# Tuning a nanobody against a Triparma glutaredoxin domain

The target is a glutaredoxin domain-containing protein from Triparma, and the sequence here may be just one domain of it. The binding site is a mostly helical patch near the C-terminal end of that sequence.

Target sequence: MQEKGCEVQQLLQIPVSSQMGGTTNQMGGTTSSTIENPTSFVSEKLESEKAVLFSKSYCPSCRATKKLLDGLGMDYDLYELDSFGEPRNGPVQQALQKHSGIVSTPQLFFKGSFIGDNSQLQRMGGEKIKAALR

Starting binder, a 117-residue nanobody: QVQLQESGGGLVQAGGSLRLSCKASGITLSRYYMTWYRQAPGKERELVALIMNNGSTTTVDSVKGRFTISRDNVQNTVYLEMNNLKPEDTAVYYCNAFLVISGDEYWGQGTQVTVSS

A model of the two together, with the target as the first chain:
């Protein structure tokens, strides 16, 4: 699997001249998150008895993981971090990093344990994923 | 160079117990997902039990409560404790080591378990 992490492709194309003096670089609308306590947000979601997928909706690796899990019939809670205004490598991703060791999305957790990112899940294959999520 | 050597199989009466061992050389087991699979004659190989690199374990429903997977990092060995054995547990049991980060995968040669009624 040759999927890249999501931090590479979310940069918006902003002309250099539009960033000078008279304009802001807030055209992306995602420079801040609406989540006031990222550490608590993550800790709460990781207490679930279900698998939990942290994702960004625009990320190809995140879409591949959702396709894989859906195709296997796995039951999981989905948190699209961009819908909360999470910026690139934002505070929720930094809180996730303390649990998984990575900052990129996607990240799949089950009963508080990090299971894998997209590349790791694709390598595991369906049988091992089903066993890991039982 | 990497070897997984299963042992502990044999013939046992229904209701009996067996302990399978899978001793590894050439790898450090604690870094791997370790899995027991089984294959009965004429059937597809199926996953029976998994121990993840973080130590979490699971078993499939058909053996839940009867089989337990465990790992001994000092002996570099994975075990499958099989209790209350049934004739349908008759199969060749295979040990599998899978390193998630690289996709490296190794198989043992298998050990026969035969449960007579």
């Amino acid at each position: 699997m040759q999927e890249k992490g999501c931090e590479v492709q979310q940069l918006l194309q902003i002309p250099v001249s539009s960033q000078m003096g008279g304009t802001t670089n807030q055209m992306g609308g995602t420079t801040s998150s609406t989540i006031e306590n990222p550490t608590s947000f993550v800790s709460e979601k990781l207490e679930s008895e279900k698998a939990v997928l942290f994702s960004k909706s625009y990320c190809p690796s995140c879409r591949a993981t959702k396709k894989l899990l859906d195709g296997l019939g796995m039951d999981y809670d989905l948190y699209e971090l961009d819908s909360f205004g999470e910026p690139r490598n934002g505070p929720v991703q930094q809180a996730l990093q303390k649990h998984s060791g990575i900052v990129s999305t996607p990240q799949l957790f089950f009963k508080g344990s990090f299971i894998g990112d997209n590349s790791q899940l694709q390598r595991m294959g369906g049988e091992k994923i089903k066993a890991a999520l039982r | 160079q990497v070897q997984l050597q299963e042992s502990g199989g044999g013939l046992v009466q229904a209701g009996g117990s067996l302990r399978l061992s899978c001793k590894a050389s050439g790898i450090t087991l604690s870094r791997y997902y370790m899995t027991w699979y089984r294959q009965a004659p004429g059937k597809e190989r199926e996953l029976v039990a998994l121990i993840m690199n973080n130590g979490s374990t699971t078993t499939v429903d058909s053996v839940k409560g009867r089989f337990t997977i465990s790992r001994d990092n000092v002996q570099n060995t994975v075990y499958l404790e099989m209790n209350n054995l049934k004739p349908e547990d008759t199969a060749v049991y295979y040990c599998n080591a899978f390193l998630v980060i690289s996709g490296d995968e190794y198989w043992g040669q298998g050990t026969q378990v035969t449960v007579s009624s």

Numbering runs sequentially along each chain and follows no antibody scheme. All structures and outcomes are computed rather than measured, so every verdict on binding is a prediction.

In the starting model, the binder's CDR3 loop lies against target Q120, R123, M124 and K128. CDR1 also reaches target M124, CDR2 covers target A131 and A132, and framework residues join in. Each mutant is built on and compared with the baseline, meaning the best design so far.

## L50Y/T59Y

In CDR2, binder L50 rests against target A131 and A132, while binder T59 only grazes target R134. Both become tyrosine.

Q: If you try L50Y/T59Y, what outcome for binding would you anticipate?

A: A large predicted decline. The mutant has no reliable modelled pose, so there are no new contacts to read. A tyrosine may be too bulky against the alanines, but this pair cannot tell us which substitution is responsible.

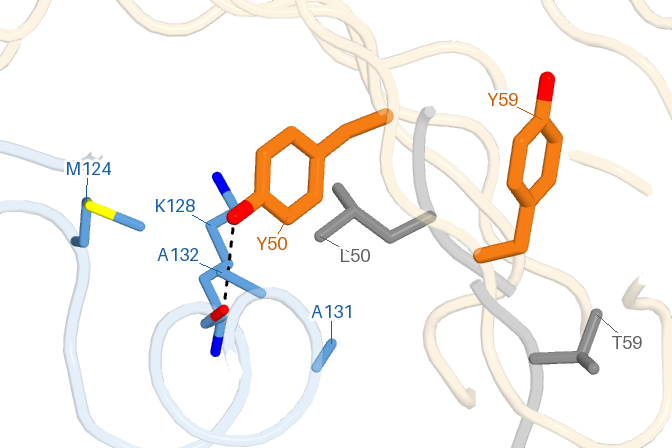
L50Y/T59Y, with old side chains in gray, new ones in orange, and target M124, K128, A131 and A132 in blue. These views use one predicted model apiece and draw its polar contacts as dashes; the description keeps to bonds found in a majority of the models.

## N96R

Binder N96, at the base of CDR3, hydrogen-bonds to target K128. Arginine is longer and positively charged.

Q: Judge the N96R mutant: does predicted binding drop?

A: Yes, steeply, and the binder's placement becomes uncertain. Asparagine can accept a hydrogen bond from lysine, whereas arginine probably crowds and repels it.

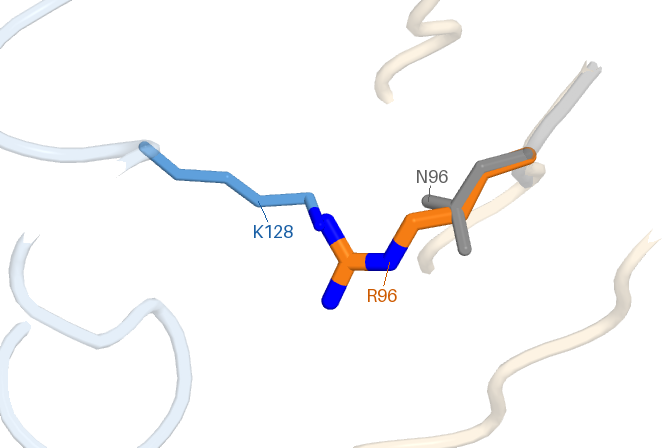
N96R laid onto the baseline pose, with target K128.

## L50R

Binder L50, the CDR2 leucine covering target A131 and A132, becomes arginine.

Q: If we swap in L50R, does the binder hold onto the target any differently?

A: Yes, it is predicted to lose much of its hold, and no dependable pose emerges. Alanine side chains offer only methyl groups, so a long, charged residue likely pays to shed its water and gets little back.

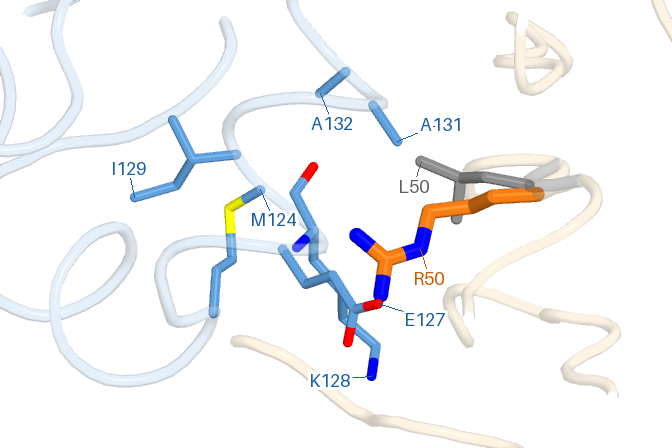
L50R laid onto the baseline pose, with target residues including K128, A131 and A132.

## Y33N

In CDR1, binder Y33 leans on target M124. Asparagine replaces its ring with a small polar amide.

Q: After Y33N, how well is this binder expected to bind?

A: Probably far less well than before. The model cannot place it with confidence. Methionine pairs well with aromatic rings, and asparagine is presumably too short and polar to stand in.

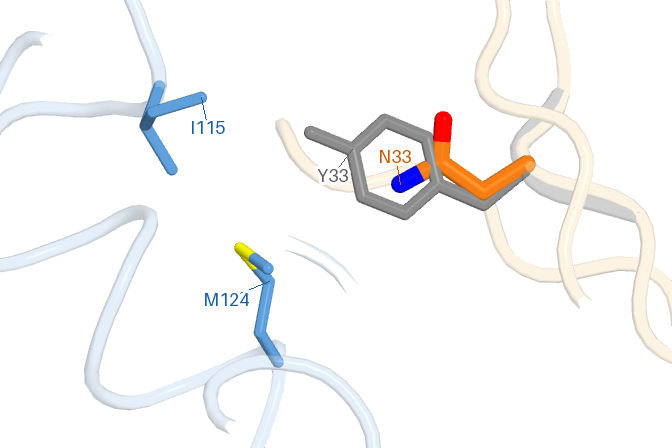
Y33N laid onto the baseline pose, with target I115 and M124.

## M52Q

Binder M52, in CDR2, touches target A132. Glutamine is similar in length but more polar.

Q: Should M52Q go into the affinity-maturation round?

A: It is optional, as predicted binding seems unaffected. Q52 still touches target A132 and adds a hydrogen bond to its backbone, which may only repay the cost of taking an amide out of water. The baseline keeps methionine.

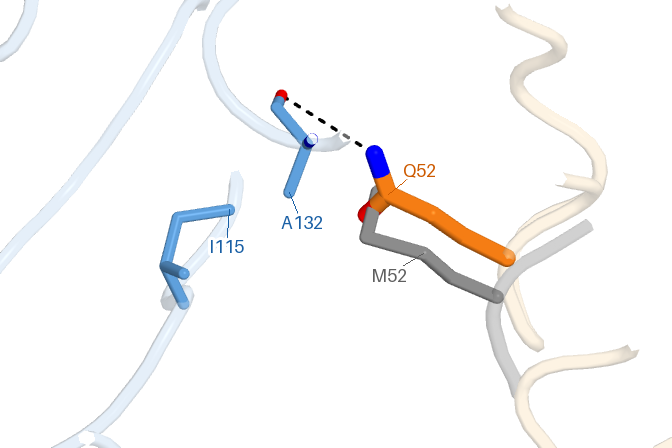
M52Q with target I115 and A132.

## G103R

Binder G103, in CDR3, makes only glancing contact with target R123. Here it becomes arginine.

Q: What would you anticipate for binding if you try G103R?

A: A sharp predicted decline, with no trustworthy pose. The new arginine may repel target R123, or the loop may need a backbone shape that only glycine adopts easily.

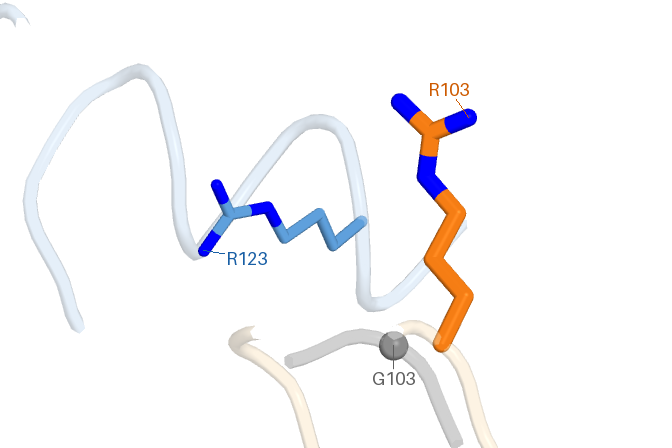
G103R with target R123.

## T58S/S102E

Binder T58, in CDR2, sits against target A131, and binder S102, in CDR3, brushes target R123. The first loses a methyl group and the second gains a negative charge.

Q: Judge T58S/S102E: does predicted binding drop?

A: No, it climbs, and this mutant becomes the baseline. S58 hydrogen-bonds to the backbone of target A131 and touches target R134, while E102 still only brushes target R123. The new bond may help, as may a loose attraction between glutamate and arginine, but neither substitution is tested alone.

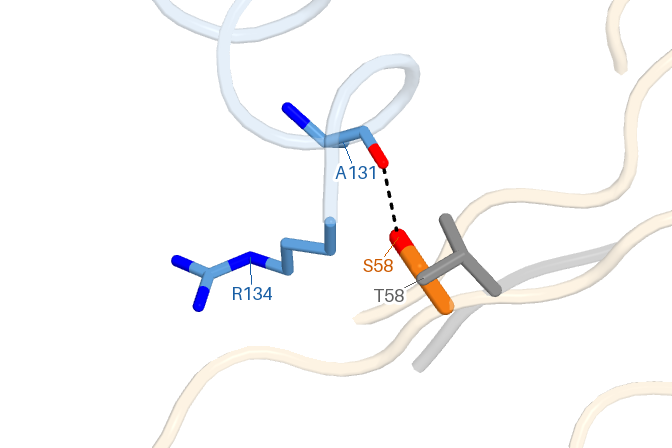
T58S with target A131 and R134.

## F98D

Binder F98, in CDR3, nestles among target R123, M124 and K128. Aspartate exchanges its ring for a short acidic group.

Q: With F98D swapped in, does the binder hold on any differently?

A: Yes, its predicted hold weakens. D98 forms a salt bridge with target K128, but the ring's packing disappears. So do the hydrogen bonds from binder Y37 to target K128 and from the binder's I101 backbone to target R123. The charge pair apparently cannot make up for these losses.

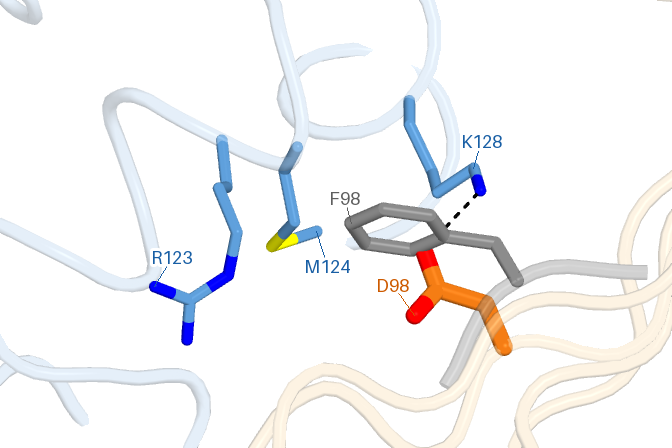
F98D with target R123, M124 and K128.

## Y33N/L50F

Binder Y33 in CDR1 contacts target M124, and binder L50 in CDR2 contacts target A131 and A132. This pair removes a ring at the first position and adds one at the second.

Q: How well is the binder expected to bind after Y33N/L50F?

A: Probably much less well than the baseline, and its pose is unresolved. Y33N alone is already damaging in the starting design, so it could account for the result. L50F does not rescue it, and its own effect remains unknown.

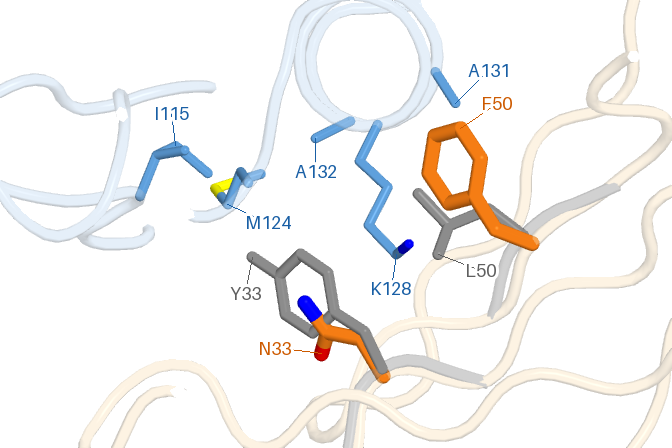
Y33N/L50F laid onto the baseline pose, with target I115, M124, K128, A131 and A132.

## F98I

Binder F98, the CDR3 ring against target R123, M124 and K128, becomes isoleucine, a branched hydrophobic residue.

Q: Does F98I belong in the affinity-maturation round?

A: No, it seems to undermine predicted binding severely, leaving no convincing pose. With both aspartate and isoleucine falling short, the position likely needs phenylalanine's reach and flat face, and greasiness alone is not enough.

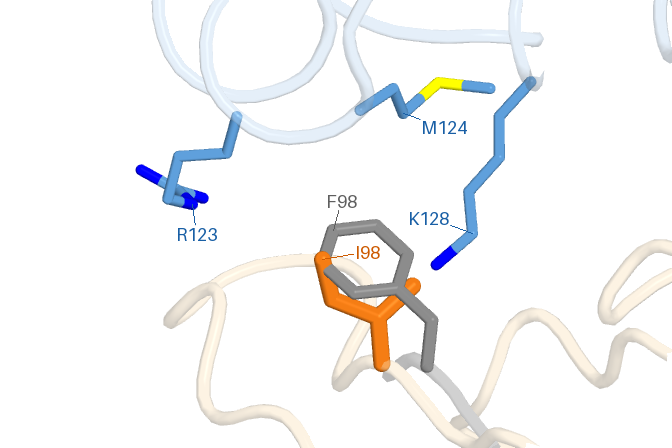
F98I with target R123, M124 and K128.

## S56R

Binder S56, in CDR2, has no consistent contact with the target. Arginine puts a longer, positive side chain there.

Q: If you try S56R, what outcome would you anticipate?

A: A predicted improvement in binding, and S56R joins the baseline. R56 lies against target F110 and hydrogen-bonds to the backbone of target A132 and R134. It also comes near the positive target K111, but the added contacts seem to outweigh any repulsion.

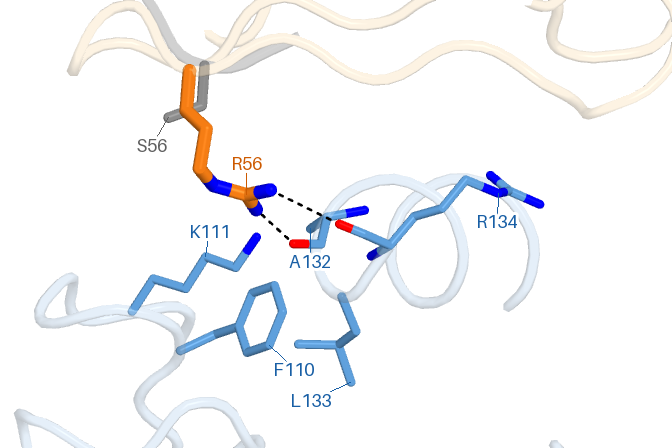
S56R with target F110, K111, A132, L133 and R134.

## Y33W

Binder Y33, the CDR1 tyrosine on target M124, becomes the larger tryptophan.

Q: Judge the Y33W mutant: does computed binding fall?

A: No, it rises, and Y33W is carried forward. W33 keeps the contact with target M124 and extends to target A132, although binder R56 loses its hydrogen bond to the backbone of target R134. Together with Y33N, this suggests that the position rewards a broad aromatic surface.

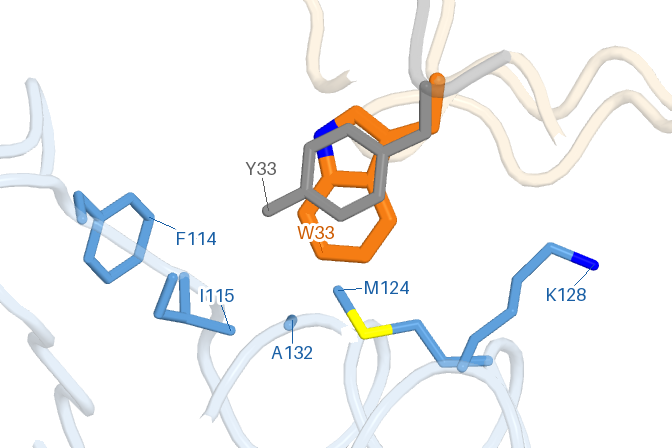
Y33W with target F114, I115, M124, K128 and A132.

## L29I

Binder L29, in CDR1, makes no lasting contact with the target. Isoleucine moves the branch in its side chain.

Q: If we swap in L29I, does the binder's hold change?

A: Not really; the prediction is about the same. I29 also stays off the interface, which probably explains why. Binder M52 picks up contact with target A132 to no evident benefit, and the baseline keeps leucine.

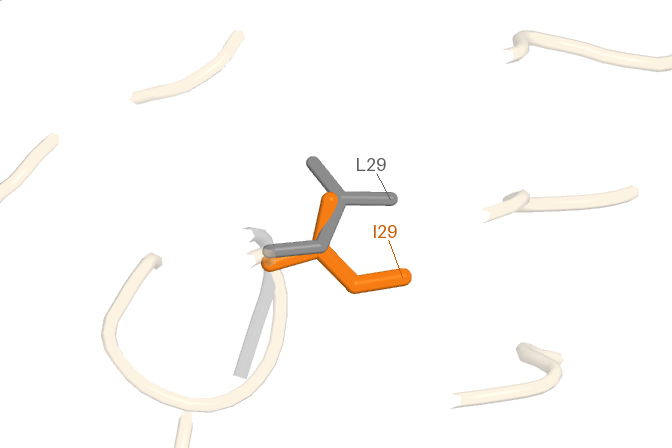
L29I, with no target residue close enough to be drawn.

## E102K

Binder E102, in CDR3, skims target R123. Lysine reverses its charge.

Q: After E102K, how well is this binder predicted to bind?

A: Probably about as well as before, so E102 stays. K102 skims the same arginine, and elsewhere binder V60 gains contact with target R134. Tolerating a reversal suggests that charge matters little here.

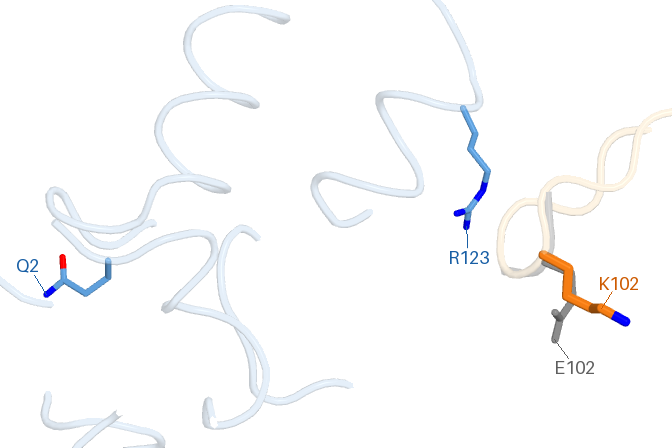
E102K with target Q2 and R123.

## S58E

Binder S58, in CDR2, hydrogen-bonds to the backbone of target A131. Glutamate is longer and negatively charged.

Q: Should S58E go into the affinity-maturation round?

A: No, it seems to weaken predicted binding. E58 makes a salt bridge with target K111 and lies against target A131 and R134, and binder R56 now rests on target K111 too. However, the backbone hydrogen bond is gone, and it may be worth more than these additions.

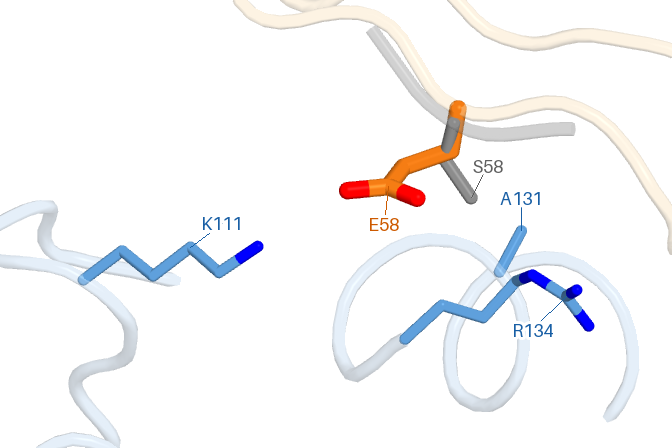
S58E with target K111, A131 and R134.

## S58Y

The same CDR2 serine, bonded to the backbone of target A131, now becomes tyrosine.

Q: What outcome for binding would you anticipate from S58Y?

A: A predicted decline. Y58 touches target A131 and R134 but lacks the hydrogen bond. Binder W33 gains contact with target I115, and binder M52 with target A132, without making up the difference. Threonine, glutamate and tyrosine all miss the backbone bond, so serine may be the right size to position a hydroxyl there.

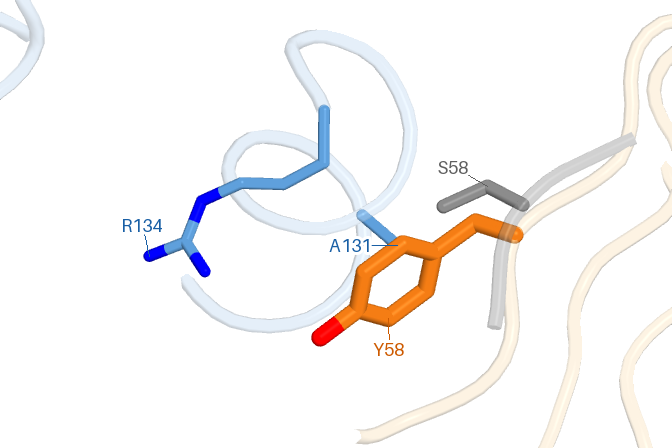
S58Y with target A131 and R134.

## N96D/F98Q

In CDR3, binder N96 hydrogen-bonds to target K128, and binder F98 fits against target R123, M124 and K128. They become aspartate and glutamine.

Q: Judge N96D/F98Q: does modelled binding drop?

A: Yes, by a wide margin. D96 forms a salt bridge with target K128 and Q98 hydrogen-bonds to it, but binder Y37 loses its own bond to that lysine. The missing ring is a plausible cause, given the other F98 mutants, though N96D may contribute.

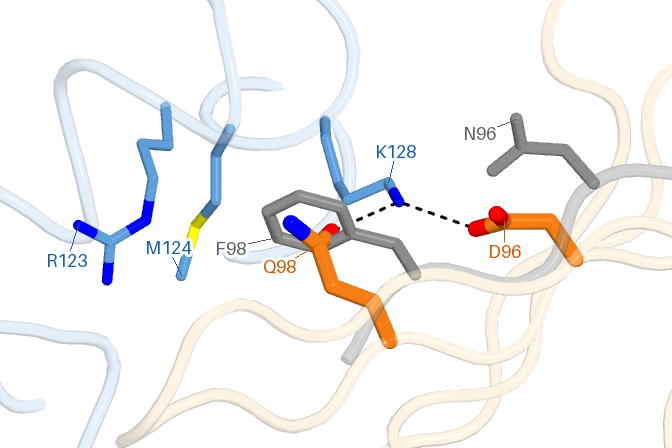
N96D/F98Q with target R123, M124 and K128.

## E102D

Binder E102, in light contact with target R123 from CDR3, becomes the shorter acid aspartate.

Q: With E102D swapped in, does the binder hold on any differently?

A: Not really; predicted binding is level and the baseline stands. D102 remains at the fringe of target R123, which is probably why glutamate, lysine and aspartate behave alike.

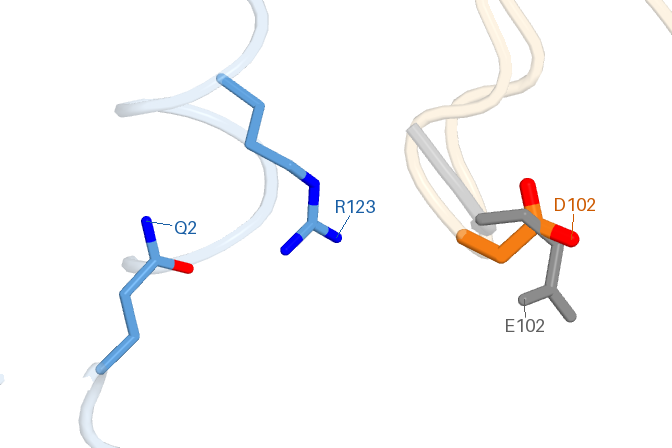
E102D with target Q2 and R123.

## The resulting design: Y33W/S56R/T58S/S102E

The best design carries Y33W/S56R/T58S/S102E. It is predicted to bind far better than the start, and its interface is modelled with confidence.

Final sequence: QVQLQESGGGLVQAGGSLRLSCKASGITLSRYWMTWYRQAPGKERELVALIMNNGRTSTVDSVKGRFTISRDNVQNTVYLEMNNLKPEDTAVYYCNAFLVIEGDEYWGQGTQVTVSS

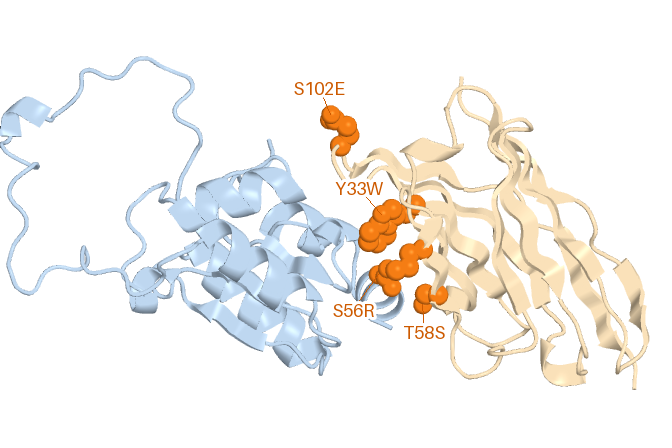
The whole final complex, with the target in pale blue, the binder in pale orange, and side chains that differ from the start as orange spheres.

## What this target wants from a binder

The predictions favor aromatic rings around target M124, with tryptophan at binder position 33 and phenylalanine at 98. Beside them, leucine at 50 suits target A131 and A132. Target K128 is held by hydrogen bonds from binder Y37 and N96 and a salt bridge from binder E105. In CDR2, the predictions favor side chains that bond to the target's backbone: a long arginine at 56 and a small serine at 58.

Other contacts appear in the model but are untested by substitution. The backbone of binder L47 bonds to target E127, and those of binder V100 and I101 to target R123. Binder N54 hydrogen-bonds to target S113, and binder D61 pairs with target R134. Binder positions 29, 52 and 102 tolerate the substitutions tried.

The predictions argue against arginine at binder positions 50, 96 and 103, larger residues at 58, and removing the ring at 33 or 98. Although the site is rich in positive charge, they do not favor a new salt bridge that costs aromatic packing or a hydrogen bond to the target's backbone.